Antibody Fv variants against an Ignavibacteriota acyl carrier protein

The target was an acyl carrier protein from Ignavibacteriota (residues cited without a prefix): MSEQKYSDLIRNFIVDNFLFGDDSQLKNDTPLFEKGIIDSTGVLELVSFIEENYKITILDDELVQDNFSSISSIEKFLQNKLNNKNS

The starting Fv (heavy chain H:, light chain L:, each numbered sequentially) was: VH: EVQLVQSGAEVKKPGSSVKVSCKASGGIFSNYAISWVRQAPGQGLEWMGGIELFIDTTNYAQKFQGRVTITADESTSTAYMELSSLRSEDTAVYYCARYPLFERRPPYGSASWGQGTLVTVSS VL: NFMLTQPHSVSESPGKTVTISCTRSSGSFKNLLVYWYQQRPGSAPTTVIYRNDKRPSGVPDRFSGSIDSSSNSASLTISGLKTEDEADYYCQSLDLGIFYVVFGGGTKLTVL

This is the structural model for those sequences.
Amino acid sequence: MSEQKYSDLIRNFIVDNFLFGDDSQLKNDTPLFEKGIIDSTGVLELVSFIEENYKITILDDELVQDNFSSISSIEKFLQNKLNNKNS
Amino acid sequence: EVQLVQSGAEVKKPGSSVKVSCKASGGIFSNYAISWVRQAPGQGLEWMGGIELFIDTTNYAQKFQGRVTITADESTSTAYMELSSLRSEDTAVYYCARYPLFERRPPYGSASWGQGTLVTVSS
Amino acid sequence: NFMLTQPHSVSESPGKTVTISCTRSSGSFKNLLVYWYQQRPGSAPTTVIYRNDKRPSGVPDRFSGSIDSSSNSASLTISGLKTEDEADYYCQSLDLGIFYVVFGGGTKLTVL
């Protein structure tokens, strides 16, 4: 999947579940935890969404704030994860 | 296996403070929350507060607000609970408990308990 | 801010089944995780059920947990009771979103 496709799915999930449909302040580098957009419950929901939609398993040592701090961080993590899966 | 090791028993005078430590081993420290729970002699379990380590959120039971401070040091995998203005009714065993933040898979999804720290407040 | 109510004590014969209730004073368990702890005298609590209905490794399958949203209660069920099951049992809710915990008052289980 292209990098743009990952961004679209993850962005839509964040907008729909945490921003009530309002994407006006959300950029790919918006700090999701510092802005209070996602909390601990939101991380669990996001991880479940990612595992279901991309058919991957996120390892415990991959569940770190740096991998999920922004849409850009999530995209980078996913690209690396899916490249390893397809190799 | 996950282990929580607490600091040793303490005897304190009324009006003083106590700081109990809880060192965690096993797992990724930031993927857990640490809860502090006390049990007075012959009584049930009473939640004091806790710290969620992924986004570093702290919350306290109303009864202890203003007297309890909970902190964590990720570099040593240690959580701390400090209770100030001690009274005789604060005599209890103080437990830490560790809760995984993410529901992923057994067996590491369960809560783990420290061995307990007896704090005795007497004059 | 709600309370969790448990019966003060329950008793049942070896081999039988007991259910310990945990009832929320208001609201539902929908966004809460329920834990059950066993505590023997002089010992730290141990977890027998986590996240509503899951058993830690080493906990016998005769221990089970459930949530009944219609009665706003959680239950711990112990089948095939053994004398070693005699202990205090606590329910606990966890609101993971704000990390807030509420304990039930505890239930003394006697196996006669």
């Amino acid at each position: 999947m292209s990098e743009q496709k990952y961004s679209d799915l993850i962005r839509n999930f964040i907008v729909d579940n945490f921003l009530f449909g309002d994407d006006s302040q959300l950029k790919n580098d918006t700090p999701l935890f510092e802005k209070g957009i996602i909390d601990s419950t939101g991380v669990l929901e996001l991880v479940s969404f990612i595992e279901e939609n991309y058919k991957i398993t996120i390892l415990d040592d991959e569940l770190v704030q740096d991998n999920f701090s922004s849409i850009s961080s999530i995209e980078k993590f996913l690209q690396n994860k899916l490249n390893n899966k397809n190799s | 296996e996950v282990q929580l090791v607490q600091s040793g028993a303490e005897v304190k005078k009324p009006g003083s403070s106590v700081k109990v430590s809880c060192k965690a081993s096993g797992g990724i420290f930031s993927n857990y929350a640490i809860s502090w729970v006390r049990q007075a002699p012959g009584q049930g379990l009473e939640w004091m507060g806790g710290i969620e380590l992924f986004i570093d959120t702290t919350n306290y039971a109303q009864k202890f607000q203003g007297r309890v401070t909970i902190t964590a040091d990720e570099s040593t995998s240690t959580a701390y609970m400090e209770l100030s203005s001690l009274r005789s009714e604060d005599t209890a065993v103080y437990y830490c408990a560790r809760y995984p933040l993410f529901e992923r898979r057994p067996p590491y999804g369960s809560a783990s308990w420290g061995q307990g720290t007896l704090v005795t407040v007497s004059s | 801010n709600f309370m969790l109510t448990q019966p003060h004590s329950v008793s049942e014969s070896p081999g039988k089944t007991v259910t310990i209730s945990c009832t929320r004073s208001s609201g539902s368990f929908k966004n809460l995780l329920v834990y059950w702890y066993q505590q023997r005298p002089g010992s730290a609590p141990t977890t027998v059920i986590y996240r509503n209905d899951k058993r830690p490794s080493g906990v016998p399958d005769r221990f089970s947990g459930s949530i009944d949203s219609s009665s706003n209660s959680a239950s711990l069920t112990i089948s095939g009771l053994k004398t070693e099951d005699e202990a205090d049992y606590y329910c606990q809710s966890l609101d993971l979103g704000i990390f807030y915990v509420v304990f039930g008052g505890g239930t003394k289980l006697t196996v006669l």

All structures and changes in binding were computed, and none was checked by experiment.

Trial 1. Tyrosine was put in place of H:Phe54 and leucine in place of H:Phe102. H:Phe54, in CDR-H2, had rested against Phe33, Val43, Leu63, Val64 and Gln65, with a backbone hydrogen bond to Gln65. H:Phe102, in CDR-H3, had covered Val43, Leu44 and Leu63. Predicted target engagement fell relative to the starting design, which remained the current lead. The variant could not be placed reliably, though a hydroxyl added and a ring removed might both suit this largely nonpolar surface poorly.

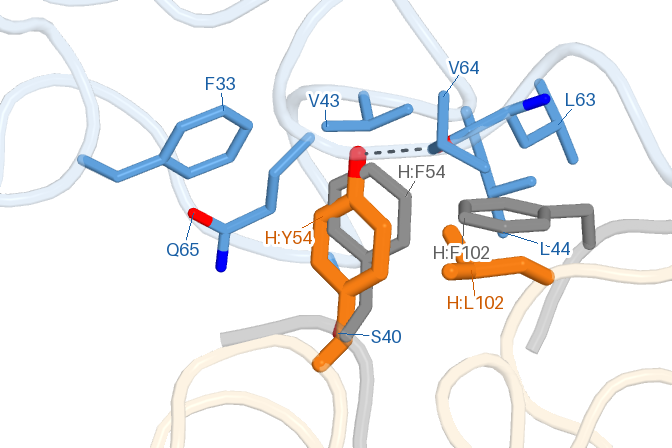
Tyrosine in place of H:Phe54 and leucine in place of H:Phe102 near Phe33, Val43 and Leu63, with old side chains gray, new ones orange and target residues blue. Only one of the repeated predictions is pictured each time, with dashes for its possible hydrogen bonds; the text goes by what most predictions agree on, which may be fewer bonds.

Trial 2. Histidine went in place of H:Asn31 in CDR-H1, which had touched Leu63 and hydrogen-bonded to the Asp60 backbone. The edit left the Fv a stronger predicted binder and was carried forward. Histidine lay against both residues and bonded to both backbones, although H:Ile28 lost contact with Asp61. Its ring probably bridged the two sites better than the smaller amide.

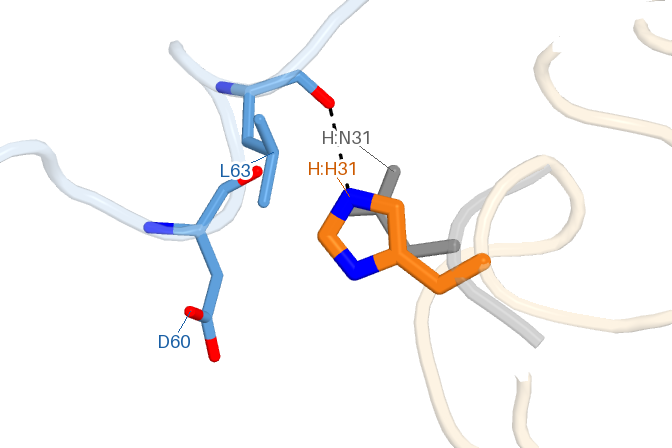
Histidine in place of H:Asn31, beside Asp60 and Leu63.

Trial 3. The edits were aspartate in place of H:Glu103, serine in place of H:Gly109 and serine in place of L:Gly97. In CDR-H3, H:Glu103 had grazed Leu44 and H:Gly109 had made no lasting contact, while L:Gly97 in CDR-L3 had brushed Asp39. Modelled complex formation seemed unaffected, and the current lead was kept. H:Ile28 regained Asp61, but the edited residues stayed peripheral, which probably explained the indifference.

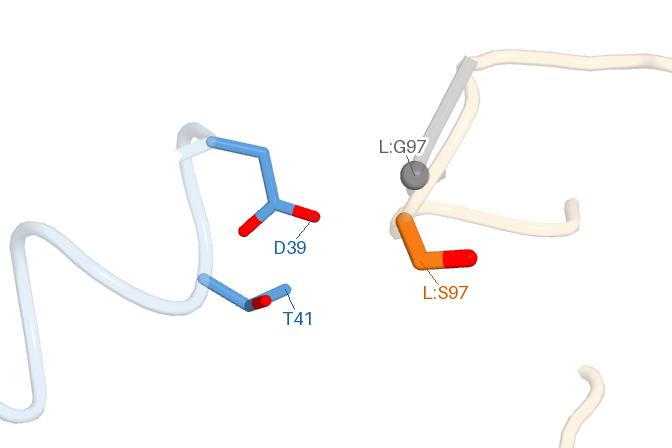
Serine in place of L:Gly97, near Asp39 and Thr41.

Trial 4. Isoleucine went in place of H:His31, threonine in place of H:Phe54 and valine in place of H:Ile55. The histidine had held Asp60 and Leu63, the phenylalanine the nonpolar patch around Val43, and the isoleucine Phe33. Predicted engagement dropped sharply, and the edits were discarded. No dependable structure emerged, but the loss of histidine's hydrogen bonding and of hydrophobic bulk in CDR-H2 were plausible causes.

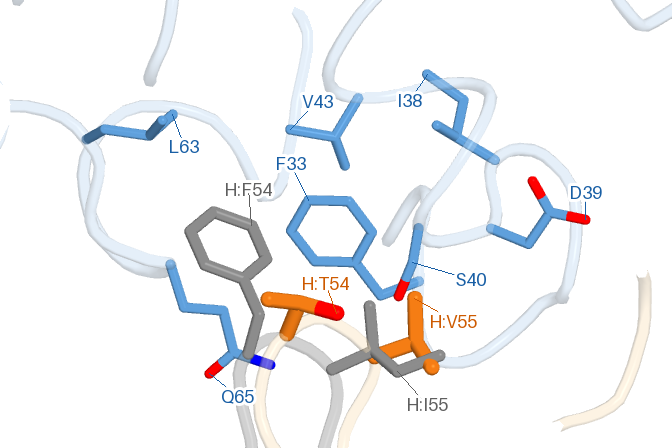
Threonine in place of H:Phe54 and valine in place of H:Ile55, overlaid on the earlier design's pose near Phe33, Val43 and Leu63.

Trial 5. Tyrosine in place of H:Phe54, on the nonpolar patch, was paired with lysine in place of H:Arg104. This CDR-H3 arginine had formed salt bridges with Glu51 and Asp60, bonded to the Ile58 backbone and touched Leu44 and Val47. The pair left a far weaker predicted binder and was dropped. Its binding mode was uncertain. Lysine kept the charge but may have been unable to span as many partners as a guanidinium group.

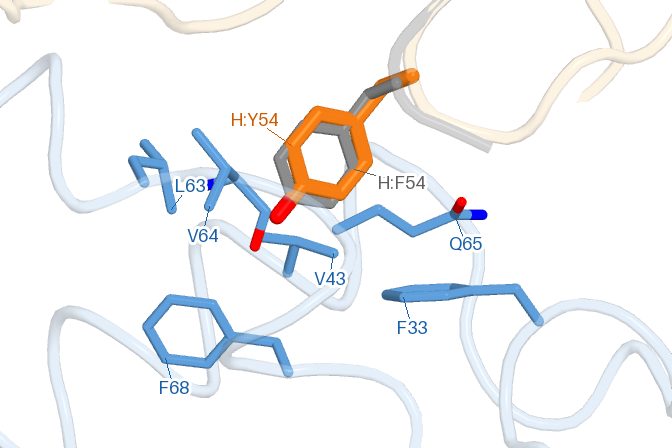
Tyrosine in place of H:Phe54, with Phe33, Val43, Leu63 and Phe68.

Trial 6. Aspartate went in place of both H:Glu52 and H:Glu103, and serine in place of L:Gly97. H:Glu52, in CDR-H2, had hydrogen-bonded to Ser40, while the others had skimmed Leu44 and Asp39, respectively. The edits seemed to favor complex formation in the model, and all three entered the current lead. H:Asp52 kept the bond, and H:Leu101 and H:Phe102 settled against Ser40. The other two edits had been part of a neutral set in trial 3, so the shorter acid at H:52 may have allowed a closer fit, though it was not tested alone.

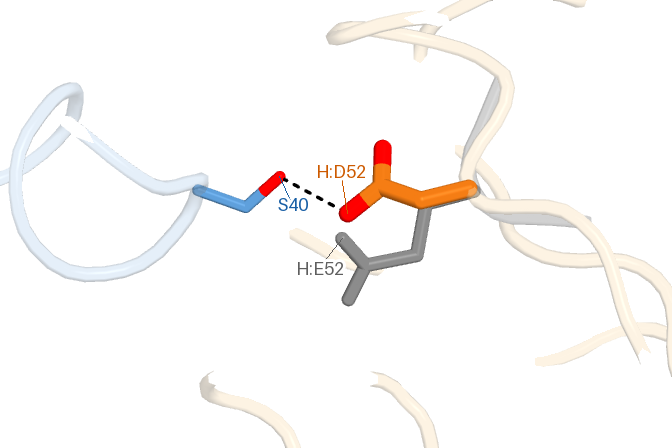
Aspartate in place of H:Glu52, beside Ser40.

Trial 7. Glutamate was put in place of H:Asp56, which had only grazed Gln65, and tryptophan in place of H:Phe102, which had contacted Ser40, Val43 and Leu63. Predicted engagement improved, and both edits were retained. Tryptophan covered Val43, Leu44 and Leu63 and hydrogen-bonded to the Ser40 backbone, while H:Tyr108 gained a bond to Asp60. H:Glu56 remained marginal. The indole, with its broader face and NH donor, offered the likelier explanation, although the edits were not separated.

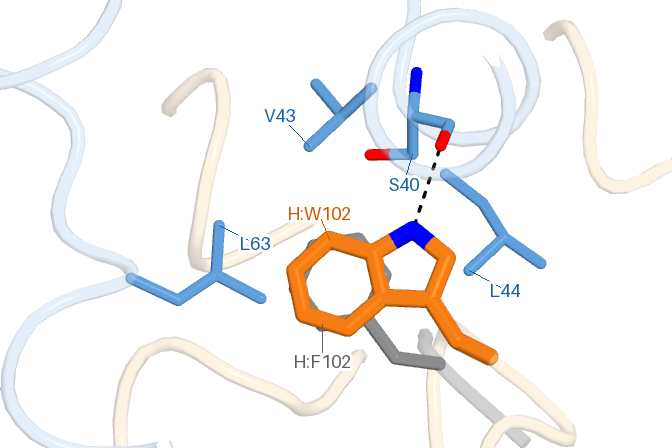
Tryptophan in place of H:Phe102, with Ser40, Val43, Leu44 and Leu63.

Trial 8. Threonine went in place of H:Ile28, phenylalanine in place of H:Trp102 and glycine in place of L:Ser97. The isoleucine had leaned on Asp60, the tryptophan had linked Ser40 to the nonpolar patch, and the serine had brushed Asp39 and Thr41. The result was a weaker predicted binder, which was not kept. H:Thr28 made no stable contact, H:Phe102 lacked the Ser40 bond and Leu44 contact, and H:Leu101 no longer packed against Ser40. Any of these losses could have contributed.

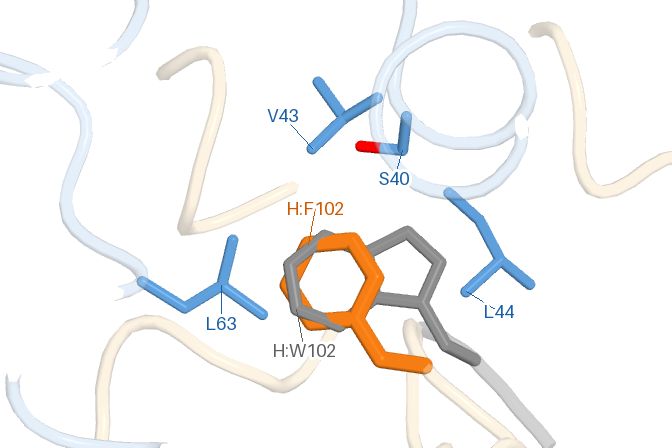
Phenylalanine in place of H:Trp102, with Ser40, Val43, Leu44 and Leu63.

Trial 9. Threonine was put in place of both H:Ile28 and H:Ile55, and asparagine in place of H:His31. H:Ile28 had contacted Asp60, H:Ile55 had met Phe33 and Asp39, and H:His31 had bonded to Asp60 and Leu63. The edits seemed to strongly disfavor modelled complex formation and were set aside. H:Thr55 kept its contacts, but both CDR-H1 residues largely disengaged. In CDR-H3, H:Trp102 lost Val43 and H:Arg104 lost Leu44 and Glu51. New contacts from H:Arg105 to Leu63 and H:Pro106 to Asp60 apparently did not compensate.

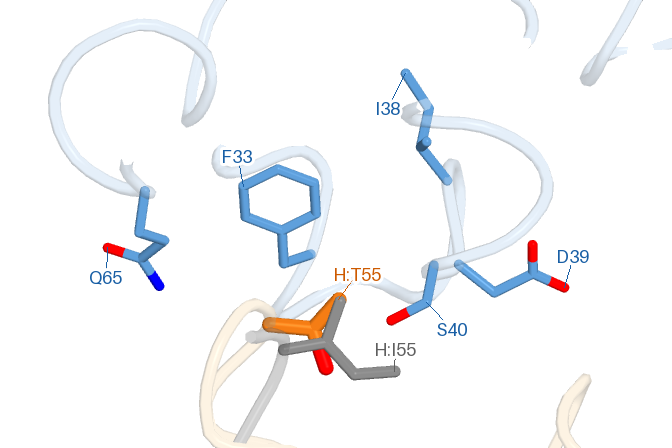
Threonine in place of H:Ile55, near Phe33 and Asp39.

Trial 10. The edits were tryptophan in place of H:Phe54 on the nonpolar patch, aspartate in place of H:Arg105, which had formed a salt bridge with Asp60, and asparagine in place of L:Ser97, which had skimmed Asp39 and Thr41. Computed engagement was greatly reduced, so the current lead stood. Tryptophan preserved the phenylalanine's contacts and L:Asn97 bonded to Thr41. However, the salt bridge vanished, as did the H:His31 bond to Asp60 and the H:Ile55 contact with Asp39. Charge repulsion near Asp60, or displacement of neighbors by the larger ring, may have been responsible.

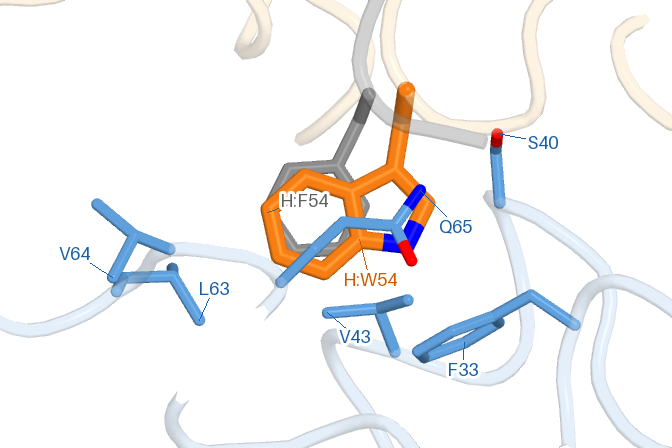
Tryptophan in place of H:Phe54, with Phe33, Val43, Leu63 and Gln65.

Trial 11. The sole edit was valine in place of H:Trp102, which had bonded to Ser40 and covered Val43, Leu44 and Leu63. It left a much weaker predicted binder and was rejected. Valine touched Ser40, Val43 and Leu44 but neither reached Leu63 nor made the hydrogen bond, and H:Tyr108 lost its bond to Asp60. Hydrophobic character alone appeared insufficient here.

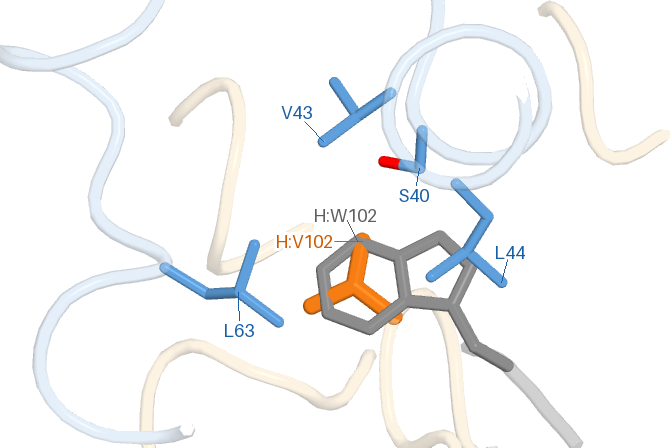
Valine in place of H:Trp102, with Ser40, Val43, Leu44 and Leu63.

Trial 12. Isoleucine went in place of H:His31 and methionine in place of H:Trp102. Both rings had touched Leu63 and bonded to the target backbone. Relative to the current lead, the pair was predicted to strongly disfavor complex formation and was not adopted. Isoleucine touched only Leu63, and methionine Leu44 and Leu63. H:Ser30 gained a bond to the Leu63 backbone, while H:Tyr108 lost its bond to Asp60. The likely cost was that neither new side chain could replace the rings' hydrogen bonds.

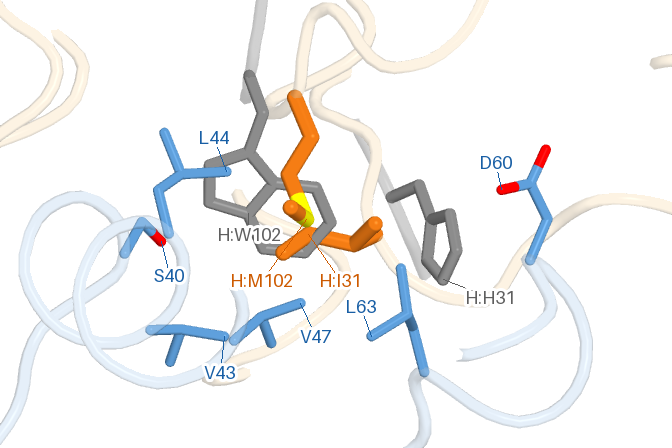
Methionine in place of H:Trp102 and isoleucine in place of H:His31, near Leu44, Asp60 and Leu63.

Trial 13. Leucine was put in place of H:Phe54, which had spanned the patch between Phe33 and Leu63, and valine in place of L:Leu96, which had scarcely reached Thr41. Predicted engagement fell steeply, and neither edit was kept. The complex could not be modelled with confidence. Removal of the aromatic ring was the more plausible cause, given its extensive contacts, but was not isolated.

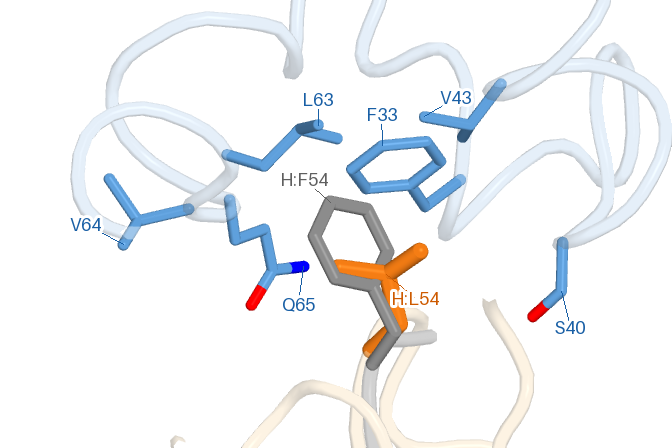
Leucine in place of H:Phe54, with Phe33, Val43, Leu63 and Gln65.

Trial 14. Isoleucine went in place of H:Leu101, phenylalanine in place of H:Trp102 and threonine in place of L:Ser97. Both heavy-chain residues had engaged Ser40, and the serine had lightly touched Asp39 and Thr41. These edits left a weaker predicted binder and were dropped. H:Ile101 only grazed Ser40, H:Phe102 retained just Val43 and Leu63, and L:Thr97 stayed peripheral. As in trial 8, a looser hold on the helix bearing Ser40 and Leu44 was a likely reason.

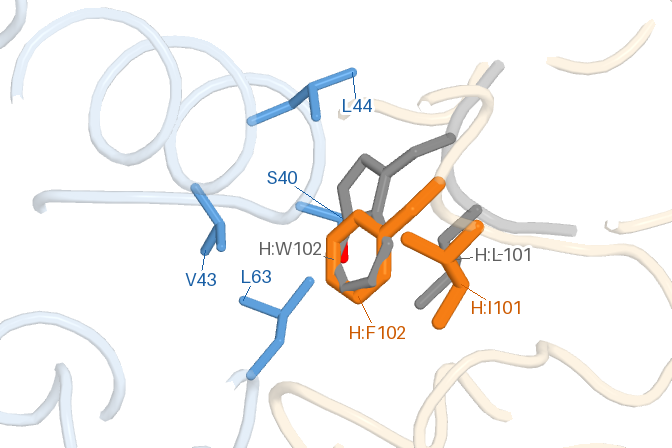
Phenylalanine in place of H:Trp102 and isoleucine in place of H:Leu101, near Ser40, Val43 and Leu44.

Trial 15. Histidine was put in place of both H:Ile55, which had rested on Phe33 and Asp39, and H:Leu101, which had rested on Ser40. Complex formation seemed much less favorable in the model, and the current lead was unchanged. No reliable arrangement was found, so a poor fit of rigid, polar rings at these aliphatic positions remained a conjecture.

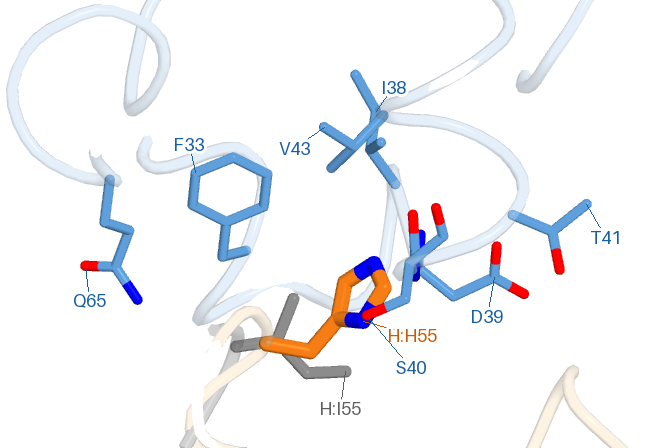
Histidine in place of H:Ile55, overlaid on the earlier design's pose near Phe33, Asp39 and Ser40.

Trial 16. Asparagine went in place of H:Asp52, which had hydrogen-bonded to Ser40. Predicted engagement was far below that of the current lead, and aspartate was retained. Asparagine still bonded to Ser40, and only the H:Tyr108 bond to Asp60 was lost, so the contacts did not readily explain the size of the effect. Because the two side chains were similar in shape, the charge itself probably mattered.

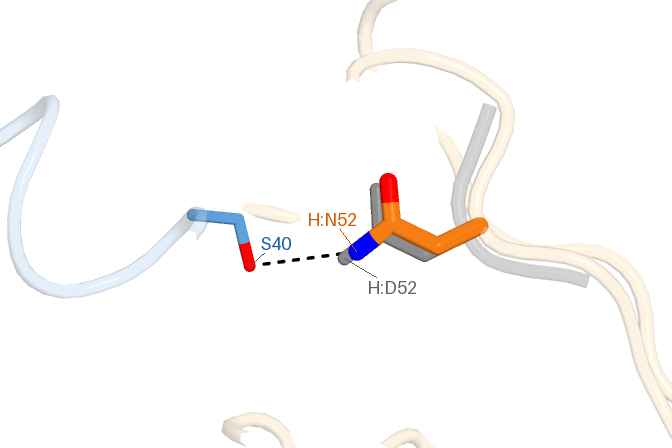
Asparagine in place of H:Asp52, beside Ser40.

Trial 17. Arginine was put in place of H:Leu101, which had lain against Ser40, and leucine in place of H:Trp102, which had bonded to that residue and covered the adjoining nonpolar patch. The pair left a far weaker predicted binder and was discarded. Arginine still touched Ser40. Leucine kept Val43 and Leu44 but lacked Leu63 and the hydrogen bond, and H:Tyr108 lost its bond to Asp60. The resemblance to trial 11 implicated the missing indole, though arginine may also have contributed.

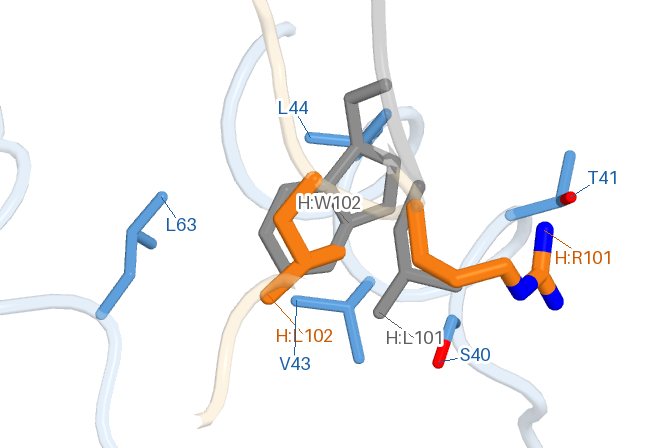
Leucine in place of H:Trp102 and arginine in place of H:Leu101, near Ser40, Val43 and Leu44.

Trial 18. The edits were leucine in place of H:Phe54, phenylalanine in place of H:Trp102 and tyrosine in place of H:Arg105. The two original rings had shared Val43 and Leu63, and the arginine had paired with Asp60. The set seemed to strongly disfavor modelled complex formation and was not kept. H:Leu54 reached only Ser40, Val43 and Val64, and H:Phe102 only Leu44 and Leu63. H:Tyr105 lay against Asp60, which lost its salt bridges to both H:104 and H:105. Reduced packing and lost charge pairing probably acted together.

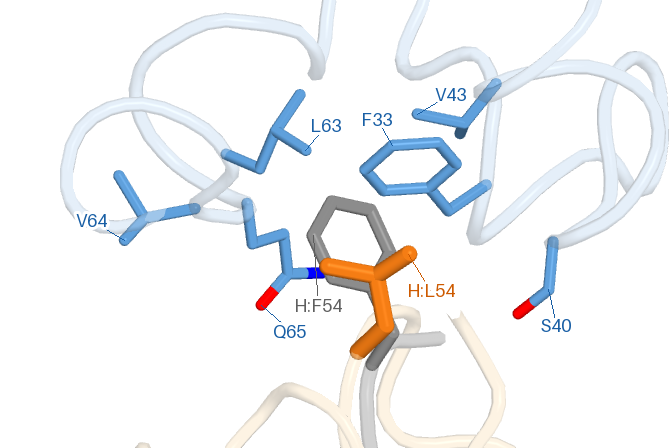
Leucine in place of H:Phe54, with Phe33, Ser40, Val43 and Val64.

The best design overall was that of trial 7, which was predicted to bind far better than the start. It carried H:His31, H:Asp52, H:Glu56, H:Trp102, H:Asp103 and L:Ser97.

Its sequence was: VH: EVQLVQSGAEVKKPGSSVKVSCKASGGIFSHYAISWVRQAPGQGLEWMGGIDLFIETTNYAQKFQGRVTITADESTSTAYMELSSLRSEDTAVYYCARYPLWDRRPPYGSASWGQGTLVTVSS VL: NFMLTQPHSVSESPGKTVTISCTRSSGSFKNLLVYWYQQRPGSAPTTVIYRNDKRPSGVPDRFSGSIDSSSNSASLTISGLKTEDEADYYCQSLDLSIFYVVFGGGTKLTVL

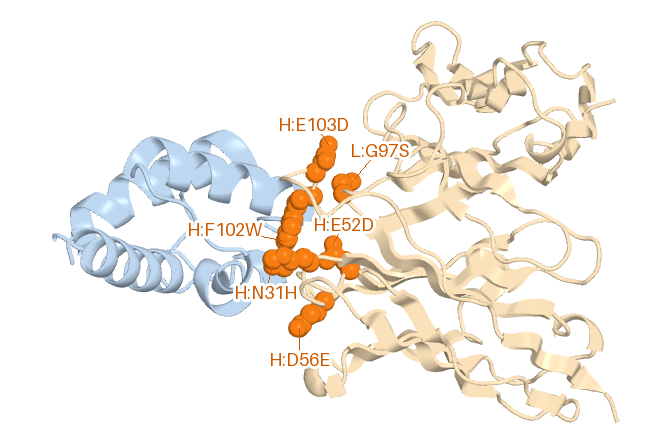
The final complex, with the target pale blue, the binder pale orange and side chains that differ from the start as orange spheres.

The predictions favored a binder that covered the target's nonpolar patch (Phe33, Val43, Leu44, Leu63 and Val64) with two aromatic side chains. Tryptophan suited H:102, where it combined broad packing with a bond to the Ser40 backbone. Phenylalanine was preferred at H:54, although every alternative came with other edits. Around this core, the models favored histidine at H:31 for the Asp60 and Leu63 backbones, a short acid at H:52 for Ser40, and aliphatic residues at H:55 and H:101. Arginines at H:104 and H:105 matched the acidic edge formed by Glu51 and Asp60, supported by H:Tyr108. The evidence for these aliphatic and basic positions also came only from combined edits, while H:56, H:103 and L:97 made little contact in the best design.

The changes to avoid, according to the predictions, were a smaller side chain at H:102, a neutral amide at H:52 and loss of the histidine at H:31, and probably also any resizing of H:Phe54 or removal of the arginines facing Asp60.